The target was ferrous iron transport protein A from Zhihengliuella.

Target sequence: MGEEQTNEGTPPGDVEWIVTVEEKYRAQIGDVTAALESAGLRVDRVLKTLGIVCGSAGGDCRVAFASIEGVASVDAERSIRIAPPDSDVQ

Starting nanobody, numbered sequentially along the chain: QVQLVESGGGLVQAGGSLRLSCAASGSISIILGMGWYRQAPGKQRDFLAVILRNGLTAYADSVKGRFTISRDNAKNTAYLQMNSLKVEDTAVYYCAADLLSPDDLDYWGQGTQVTVSS

Computed backbone of the complex, before any changes:
Amino acid sequence: MGEEQTNEGTPPGDVEWIVTVEEKYRAQIGDVTAALESAGLRVDRVLKTLGIVCGSAGGDCRVAFASIEGVASVDAERSIRIAPPDSDVQ
Amino acid sequence: QVQLVESGGGLVQAGGSLRLSCAASGSISIILGMGWYRQAPGKQRDFLAVILRNGLTAYADSVKGRFTISRDNAKNTAYLQMNSLKVEDTAVYYCAADLLSPDDLDYWGQGTQVTVSS
Repeated sequence: MGEEQTNEGTPPGDVEWIVTVEEKYRAQIGDVTAALESAGLRVDRVLKTLGIVCGSAGGDCRVAFASIEGVASVDAERSIRIAPPDSDVQ
Repeated sequence: QVQLVESGGGLVQAGGSLRLSCAASGSISIILGMGWYRQAPGKQRDFLAVILRNGLTAYADSVKGRFTISRDNAKNTAYLQMNSLKVEDTAVYYCAADLLSPDDLDYWGQGTQVTVSS
């Protein structure tokens, strides 16, 4: 059932999440990632140097993700398509 | 082997602006994201902004509305436009990147000093 979905895009109804990990938890980003997965984040990529966990989940998950130990901030992108050129995009 | 080089730092009056650049060079594979961090003396390094390969961005609350991250993919360069600078923005600013690579190498720039005077 879920195998027909790809991991490259956000499915309809889902939100792309960017989760920033606290600096002192950067070495434990694996543990933070596991907690995020348990809270419902479908992890797409872990960016270890940047301290970022990227993934998708329902739009109502912000509070759950933000409450996880080691999470500094949680940002969501919904229906935004950002052009590749500089300065003209967010 | 990838090198990140920051430029654009310096001394600026409070309320002023600076634009930082971070150019990636070397044997660059796919850049998954580039970001900016800063560290003031005696403090932990703070996340400021990130721009991902798909164009998504995220900002620390302390800089939202004042700082804008952008990139030029043709030049493998990320930019941080810093407006309405405050004395508390004084720090060494670091660029970092994650590349599509199986190794555990961290890609950080050398840092560039930004000093905001009152």

All structures and outcomes described here were computed, and none was tested at the bench.

The first round made the substitution G33→L in CDR1, where the glycine only grazed target L50. The variant ranked lower than the starting design and could not be placed on the target with confidence. A leucine side chain may not have fitted so close to the target's L50 loop.

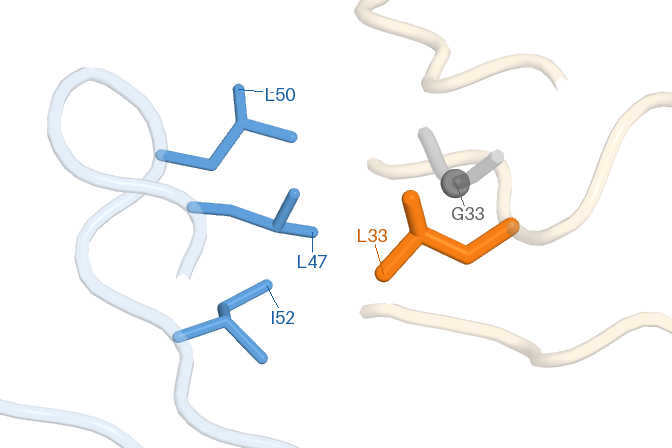
G33→L near target L47, L50 and I52, with the old side chain in gray, the new one in orange and target residues in blue. Dashes in these pictures mark polar contacts in a single prediction; the text follows the consensus of the predictions, so the two can differ.

The second round introduced D106→G in CDR3, replacing an aspartate that hydrogen-bonded to target T49. This was predicted to be beneficial, and the variant became the working design. The glycine barely reached T49, and binder L56 lost its packing against target I18. Lost contacts do not explain a gain, but glycine may have let CDR3 adopt a more favorable backbone shape.

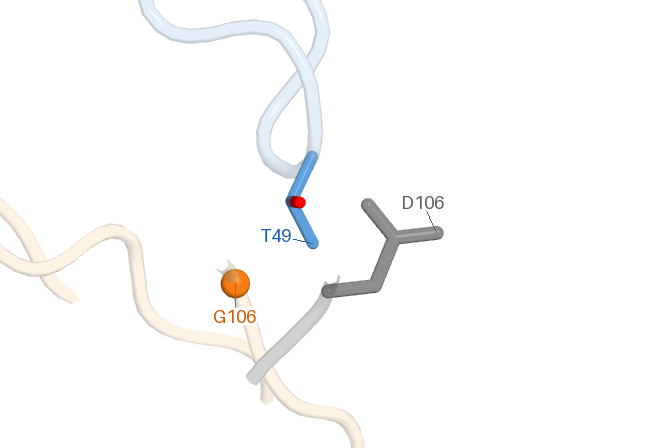
D106→G beside target T49.

Round three combined L32→I, D98→F and L100→M. Binder L32 had packed against target R45 and L47, while L100 brushed R45. Binder D98 had rested on target L47, T49 and L50, hydrogen-bonding to the T49 side chain and to the backbone of T49 and L50. The variant ranked far lower, with no reliable binding mode. Phenylalanine cannot make the aspartate's hydrogen bonds, a plausible cause, although the three substitutions were not separated.

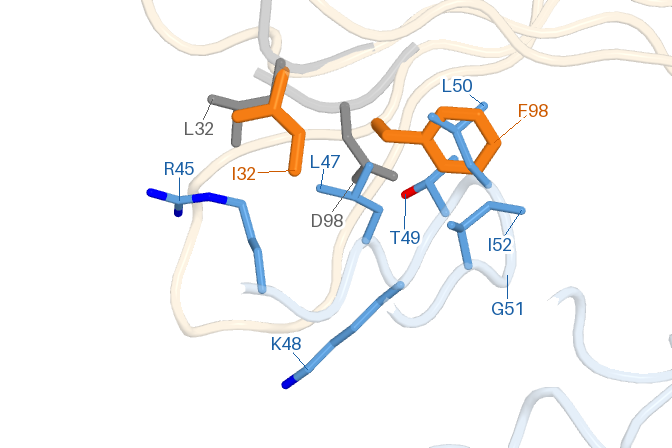
D98→F and L32→I overlaid on the earlier pose, near target R45 and L47 to I52.

In round four, G33→Y, L56→F and A96→V were made together. Binder G33 and A96 had lightly touched target L50, A96 also grazing T49, and L56 in CDR2 had packed against target E16 and E77. The combination was predicted to be strongly deleterious, and its position on the target was uncertain. Every substitution added bulk, so crowding was possible, but no single one could be blamed.

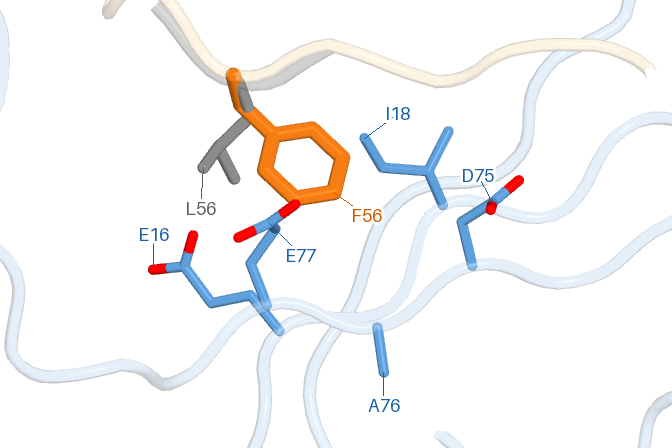
L56→F overlaid on the earlier pose, near target E16, I18 and D75 to E77.

Round five tested G106→K at the CDR3 glycine that skimmed target T49. It ranked far below the working design. The lysine made the same marginal contact, leaving the drop unexplained at the interface. Since aspartate had also done worse than glycine here, loop flexibility seemed more important than the sign of the charge.

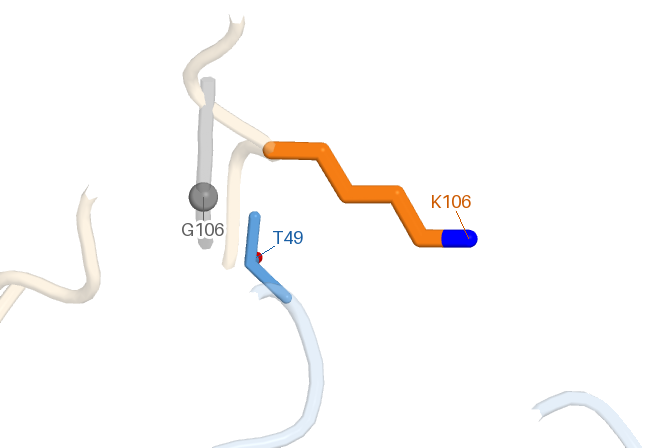
G106→K beside target T49.

The sixth round brought L32→P, D98→Y and L100→F, altering the binder leucines near target R45 and the aspartate bonded to target T49 and L50. The predicted effect was severely deleterious, and no trustworthy complex emerged. A bulky ring in place of D98 may have disrupted its hydrogen bonds, though proline could also have distorted CDR1.

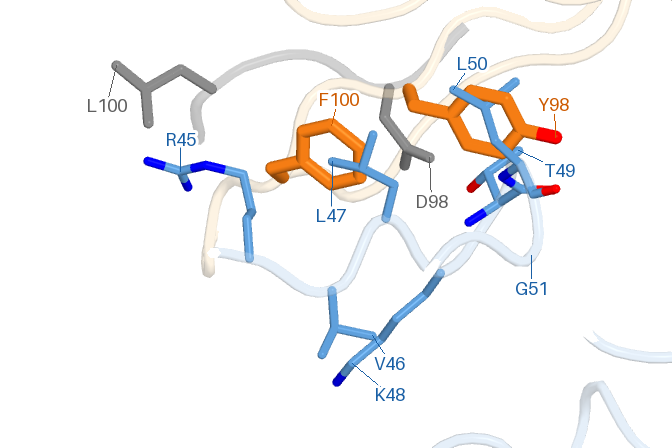
D98→Y and L100→F overlaid on the earlier pose, near target R45 to G51.

L56→H, in round seven, replaced the CDR2 leucine lying against target E16 and E77. The variant ranked lower. Histidine packed against target I18 and E77 and hydrogen-bonded to E77, but no longer packed against E16. The new bond was not enough, perhaps because a rigid ring fitted this site poorly.

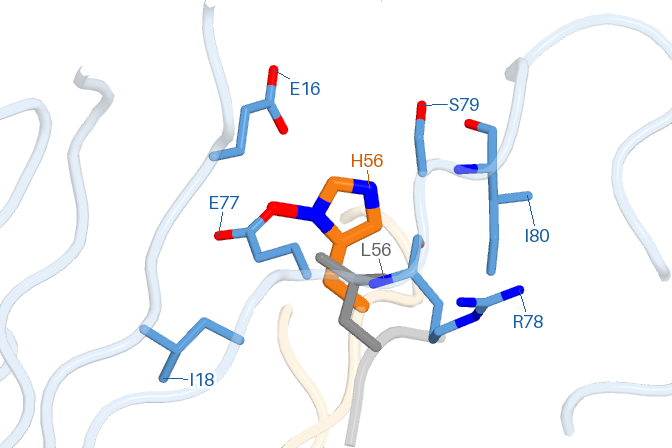
L56→H among target E16, I18 and E77 to I80.

Round eight examined G33→F alone, at the binder glycine bordering target L50. It was predicted to be highly deleterious and gave no dependable pose. Together with the leucine result, this suggested that the position had little room for a side chain, even a hydrophobic one beside a hydrophobic partner.

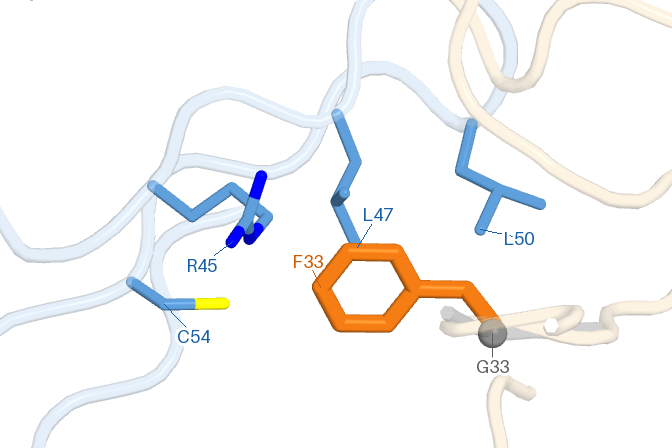
G33→F overlaid on the earlier pose, near target R45, L47, L50 and C54.

Round nine joined G33→N, L56→F and A96→S. The binder's glycine and alanine had sat at the edge of target L50, and its leucine against target E16 and E77. This variant ranked much lower, and its docking was again unresolved. The result was consistent with a need for glycine at position 33, although the accompanying substitutions prevented a verdict on asparagine itself.

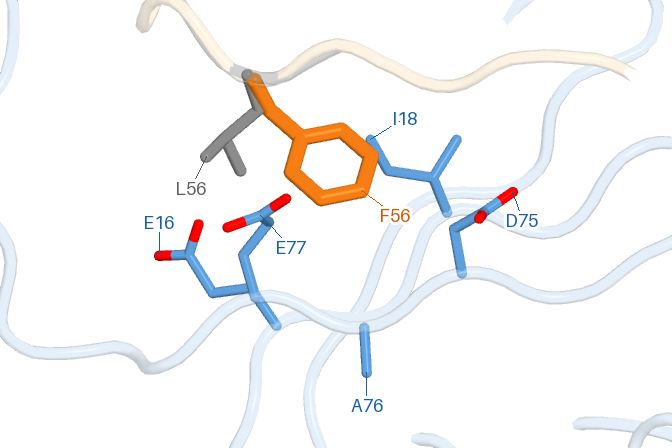
L56→F overlaid on the earlier pose, beside target E16, I18 and D75 to E77.

The tenth round made G55→T at a CDR2 position with no persistent target contact. The substitution was predicted to be neutral and was not retained. Threonine also stayed clear of the target, which probably explained why it was tolerated.

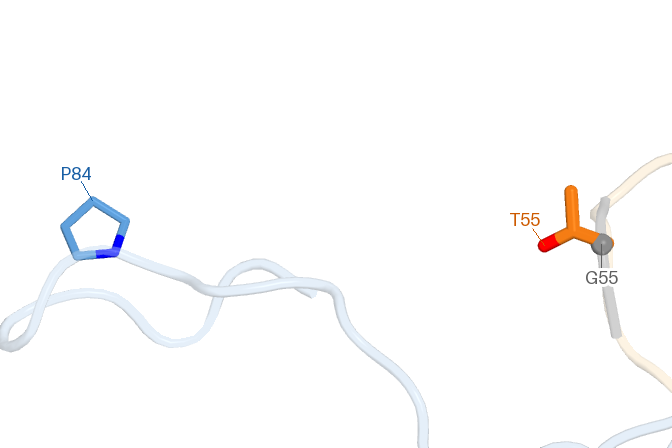
G55→T with target P84.

In round eleven, D98→N exchanged the CDR3 aspartate that gripped target L47, T49 and L50 for its uncharged amide. The variant ranked below the working design. Asparagine preserved the packing and backbone hydrogen bonds but lost the bond to the T49 side chain, and a salt bridge between binder D104 and target K48 also disappeared. Shape alone thus seemed insufficient: a carboxylate, the stronger acceptor, probably held the target's backbone amides and threonine hydroxyl together more effectively.

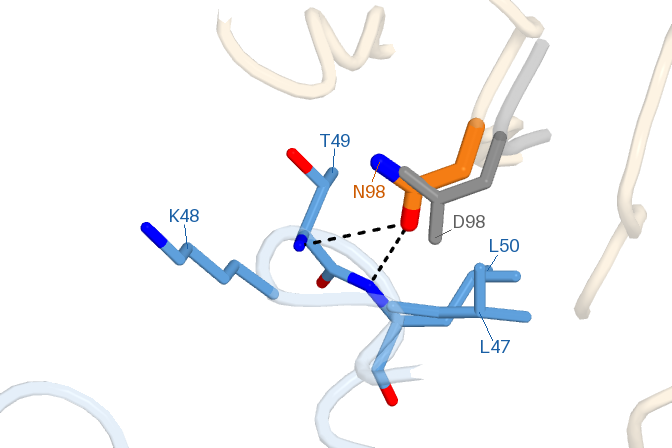
D98→N against target L47, K48, T49 and L50.

Round twelve comprised M34→F in CDR1 and N54→G and L56→S in CDR2. Binder M34 had grazed target L50, N54 had grazed target E16, and L56 had packed against E16 and E77. The set ranked higher and was carried forward as the working design. F34 remained in slight contact with L50, G54 made no lasting contact, and S56 both packed against and hydrogen-bonded to E77. A small hydroxyl side chain may have suited this acidic patch better than leucine or the larger histidine, but the gain belonged to the three substitutions jointly.

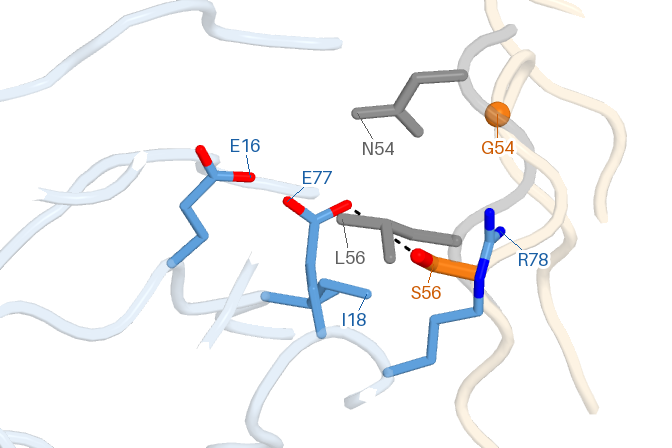
L56→S and N54→G near target E16, I18, E77 and R78.

Round thirteen applied A58→V, P102→D and G106→D. Binder A58 in CDR2 had packed against target D75, while in CDR3 P102 had no regular partner and G106 skimmed target T49. The ranking was essentially unchanged, and the working design was kept. V58 added packing against target I18, D102 stayed out of contact, and D106 restored the hydrogen bond to T49. These effects could have been individually small or could have cancelled.

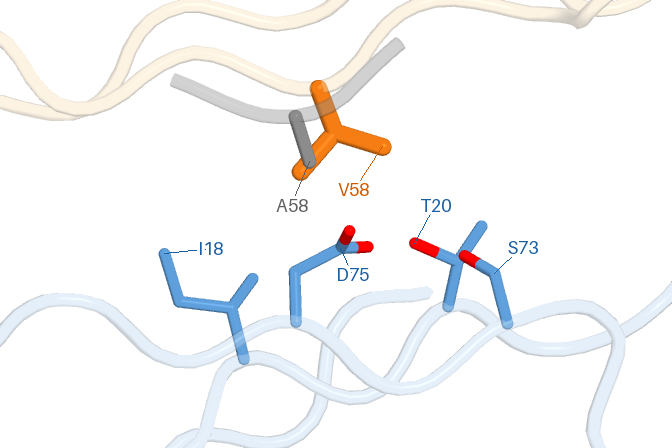
A58→V near target I18, T20, S73 and D75.

G54→L followed in round fourteen, at a CDR2 glycine that did not steadily touch the target. It was predicted to be strongly deleterious. Leucine made no stable contact either, so the cause may have lain within the binder. Glycine and the original asparagine both accommodate turn conformations that leucine adopts poorly.

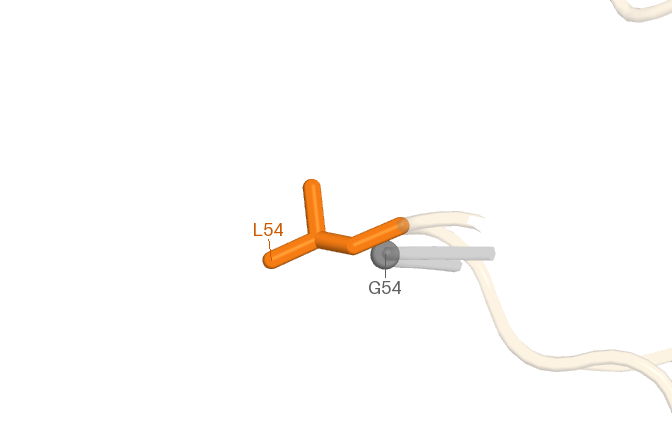
G54→L, with no target residue close enough to be drawn.

Round fifteen made D98→L, again replacing the binder aspartate hydrogen-bonded to target T49 and L50. The variant fell far lower in the ranking and lacked a credible pose. Leucine resembles aspartate in shape but cannot accept hydrogen bonds. Its poor showing beside the milder loss with asparagine implied that polar bonding was central at this position.

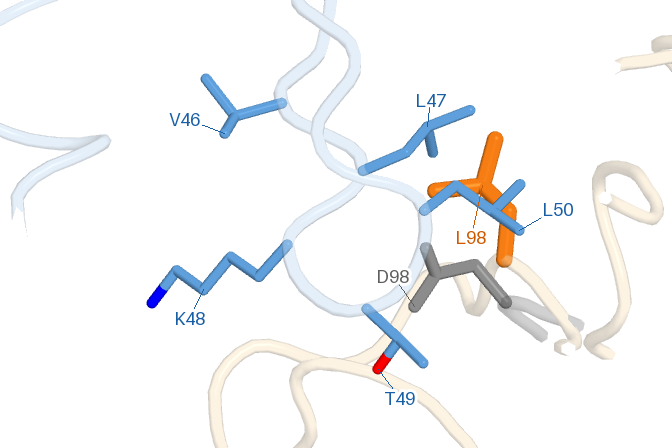
D98→L overlaid on the earlier pose, near target V46 to L50.

In round sixteen, D104→E lengthened the CDR3 residue that formed a salt bridge with target K48. The prediction was neutral, and aspartate was kept. Glutamate maintained the bridge, presumably because the flexible lysine could meet either acid.

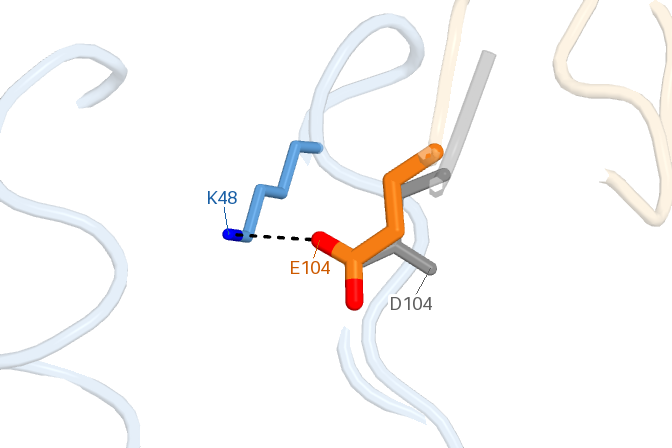
D104→E with target K48.

Round seventeen tested G106→D by itself, replacing the binder glycine at the fringe of target T49. The variant ranked far lower. The hydrogen bond to T49 returned, yet, as in the starting design, it apparently did not compensate for the absence of glycine. This suggested that the other substitutions in round thirteen had offset a real cost.

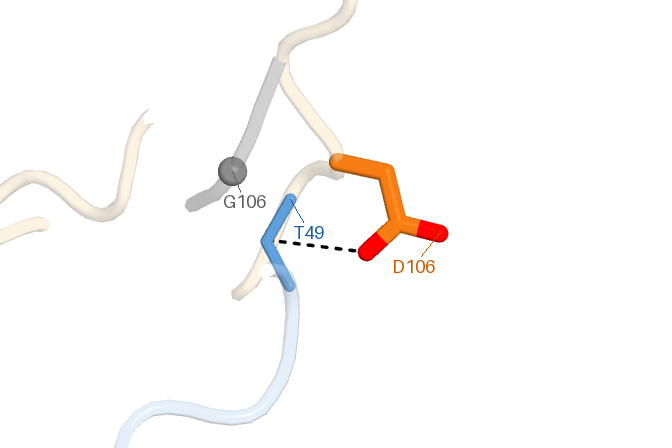
G106→D beside target T49, with the earlier binder overlaid on the new pose.

The eighteenth round introduced D103→P at a CDR3 position without a consistent target partner. It was predicted to be deleterious. Proline was likewise out of contact, so the interface offered no explanation, though its ring may have restricted the loop next to binder D104.

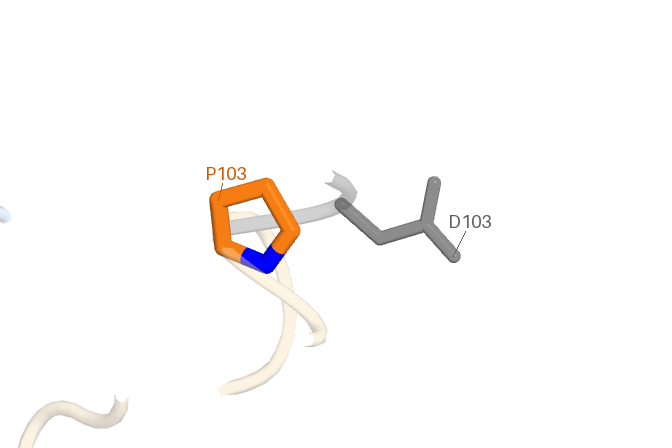
D103→P, with the earlier binder overlaid on the new pose and no target residue close enough to be drawn.

Round nineteen isolated A58→V, at the CDR2 alanine resting on target D75. The variant ranked higher and became the working design. Valine kept the D75 contact and extended to target I18, probably filling space over this hydrophobic strand residue. That benefit may also have helped balance G106→D in round thirteen.

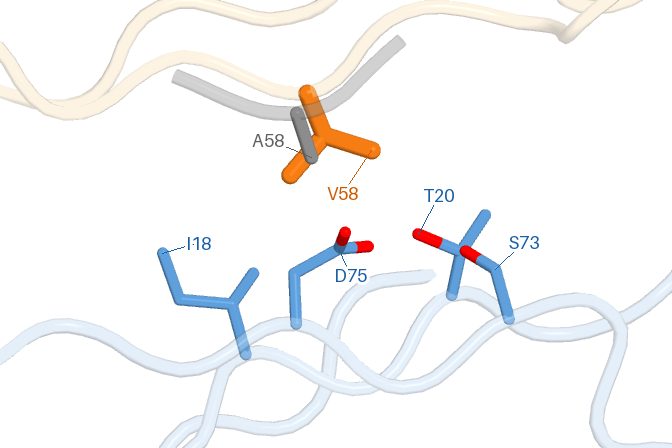
A58→V among target I18, T20, S73 and D75.

This was the best design overall. It carried M34→F, N54→G, L56→S, A58→V and D106→G, ranked far higher than the starting nanobody, and had a confidently predicted interface.

Final sequence: QVQLVESGGGLVQAGGSLRLSCAASGSISIILGFGWYRQAPGKQRDFLAVILRGGSTVYADSVKGRFTISRDNAKNTAYLQMNSLKVEDTAVYYCAADLLSPDDLGYWGQGTQVTVSS

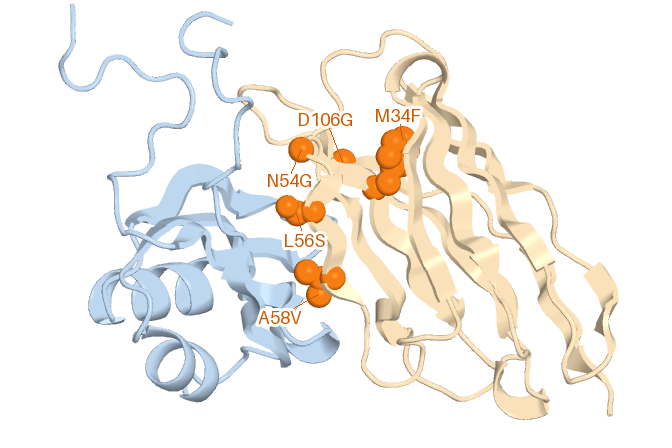
The final complex, with the target in pale blue, the binder in pale orange and the side chains that differ from the start as orange spheres.

Taken together, the predictions favored a binder anchored on the target's L47 to L50 segment. They called for aspartate at binder position 98 to hydrogen-bond to T49 and L50, and accepted either acid at 104 opposite target K48. Binder L32, Y37 and W108 surrounded this anchor, while Q44 and R45 met target E23, F47 met T20, and V50 and L52 met I52 and I18, although none of these was varied alone. On the target's strands, the predictions favored valine at binder 58 against I18 and D75, and, as part of a combined change, serine at 56 against E77.

They also favored glycine at binder 33, 54 and 106. The changes to avoid were added bulk at 33, loss of the carboxylate at 98, leucine at 54, histidine at 56, proline at 103 and a charged side chain of either sign at 106, even one that gained a hydrogen bond to the target.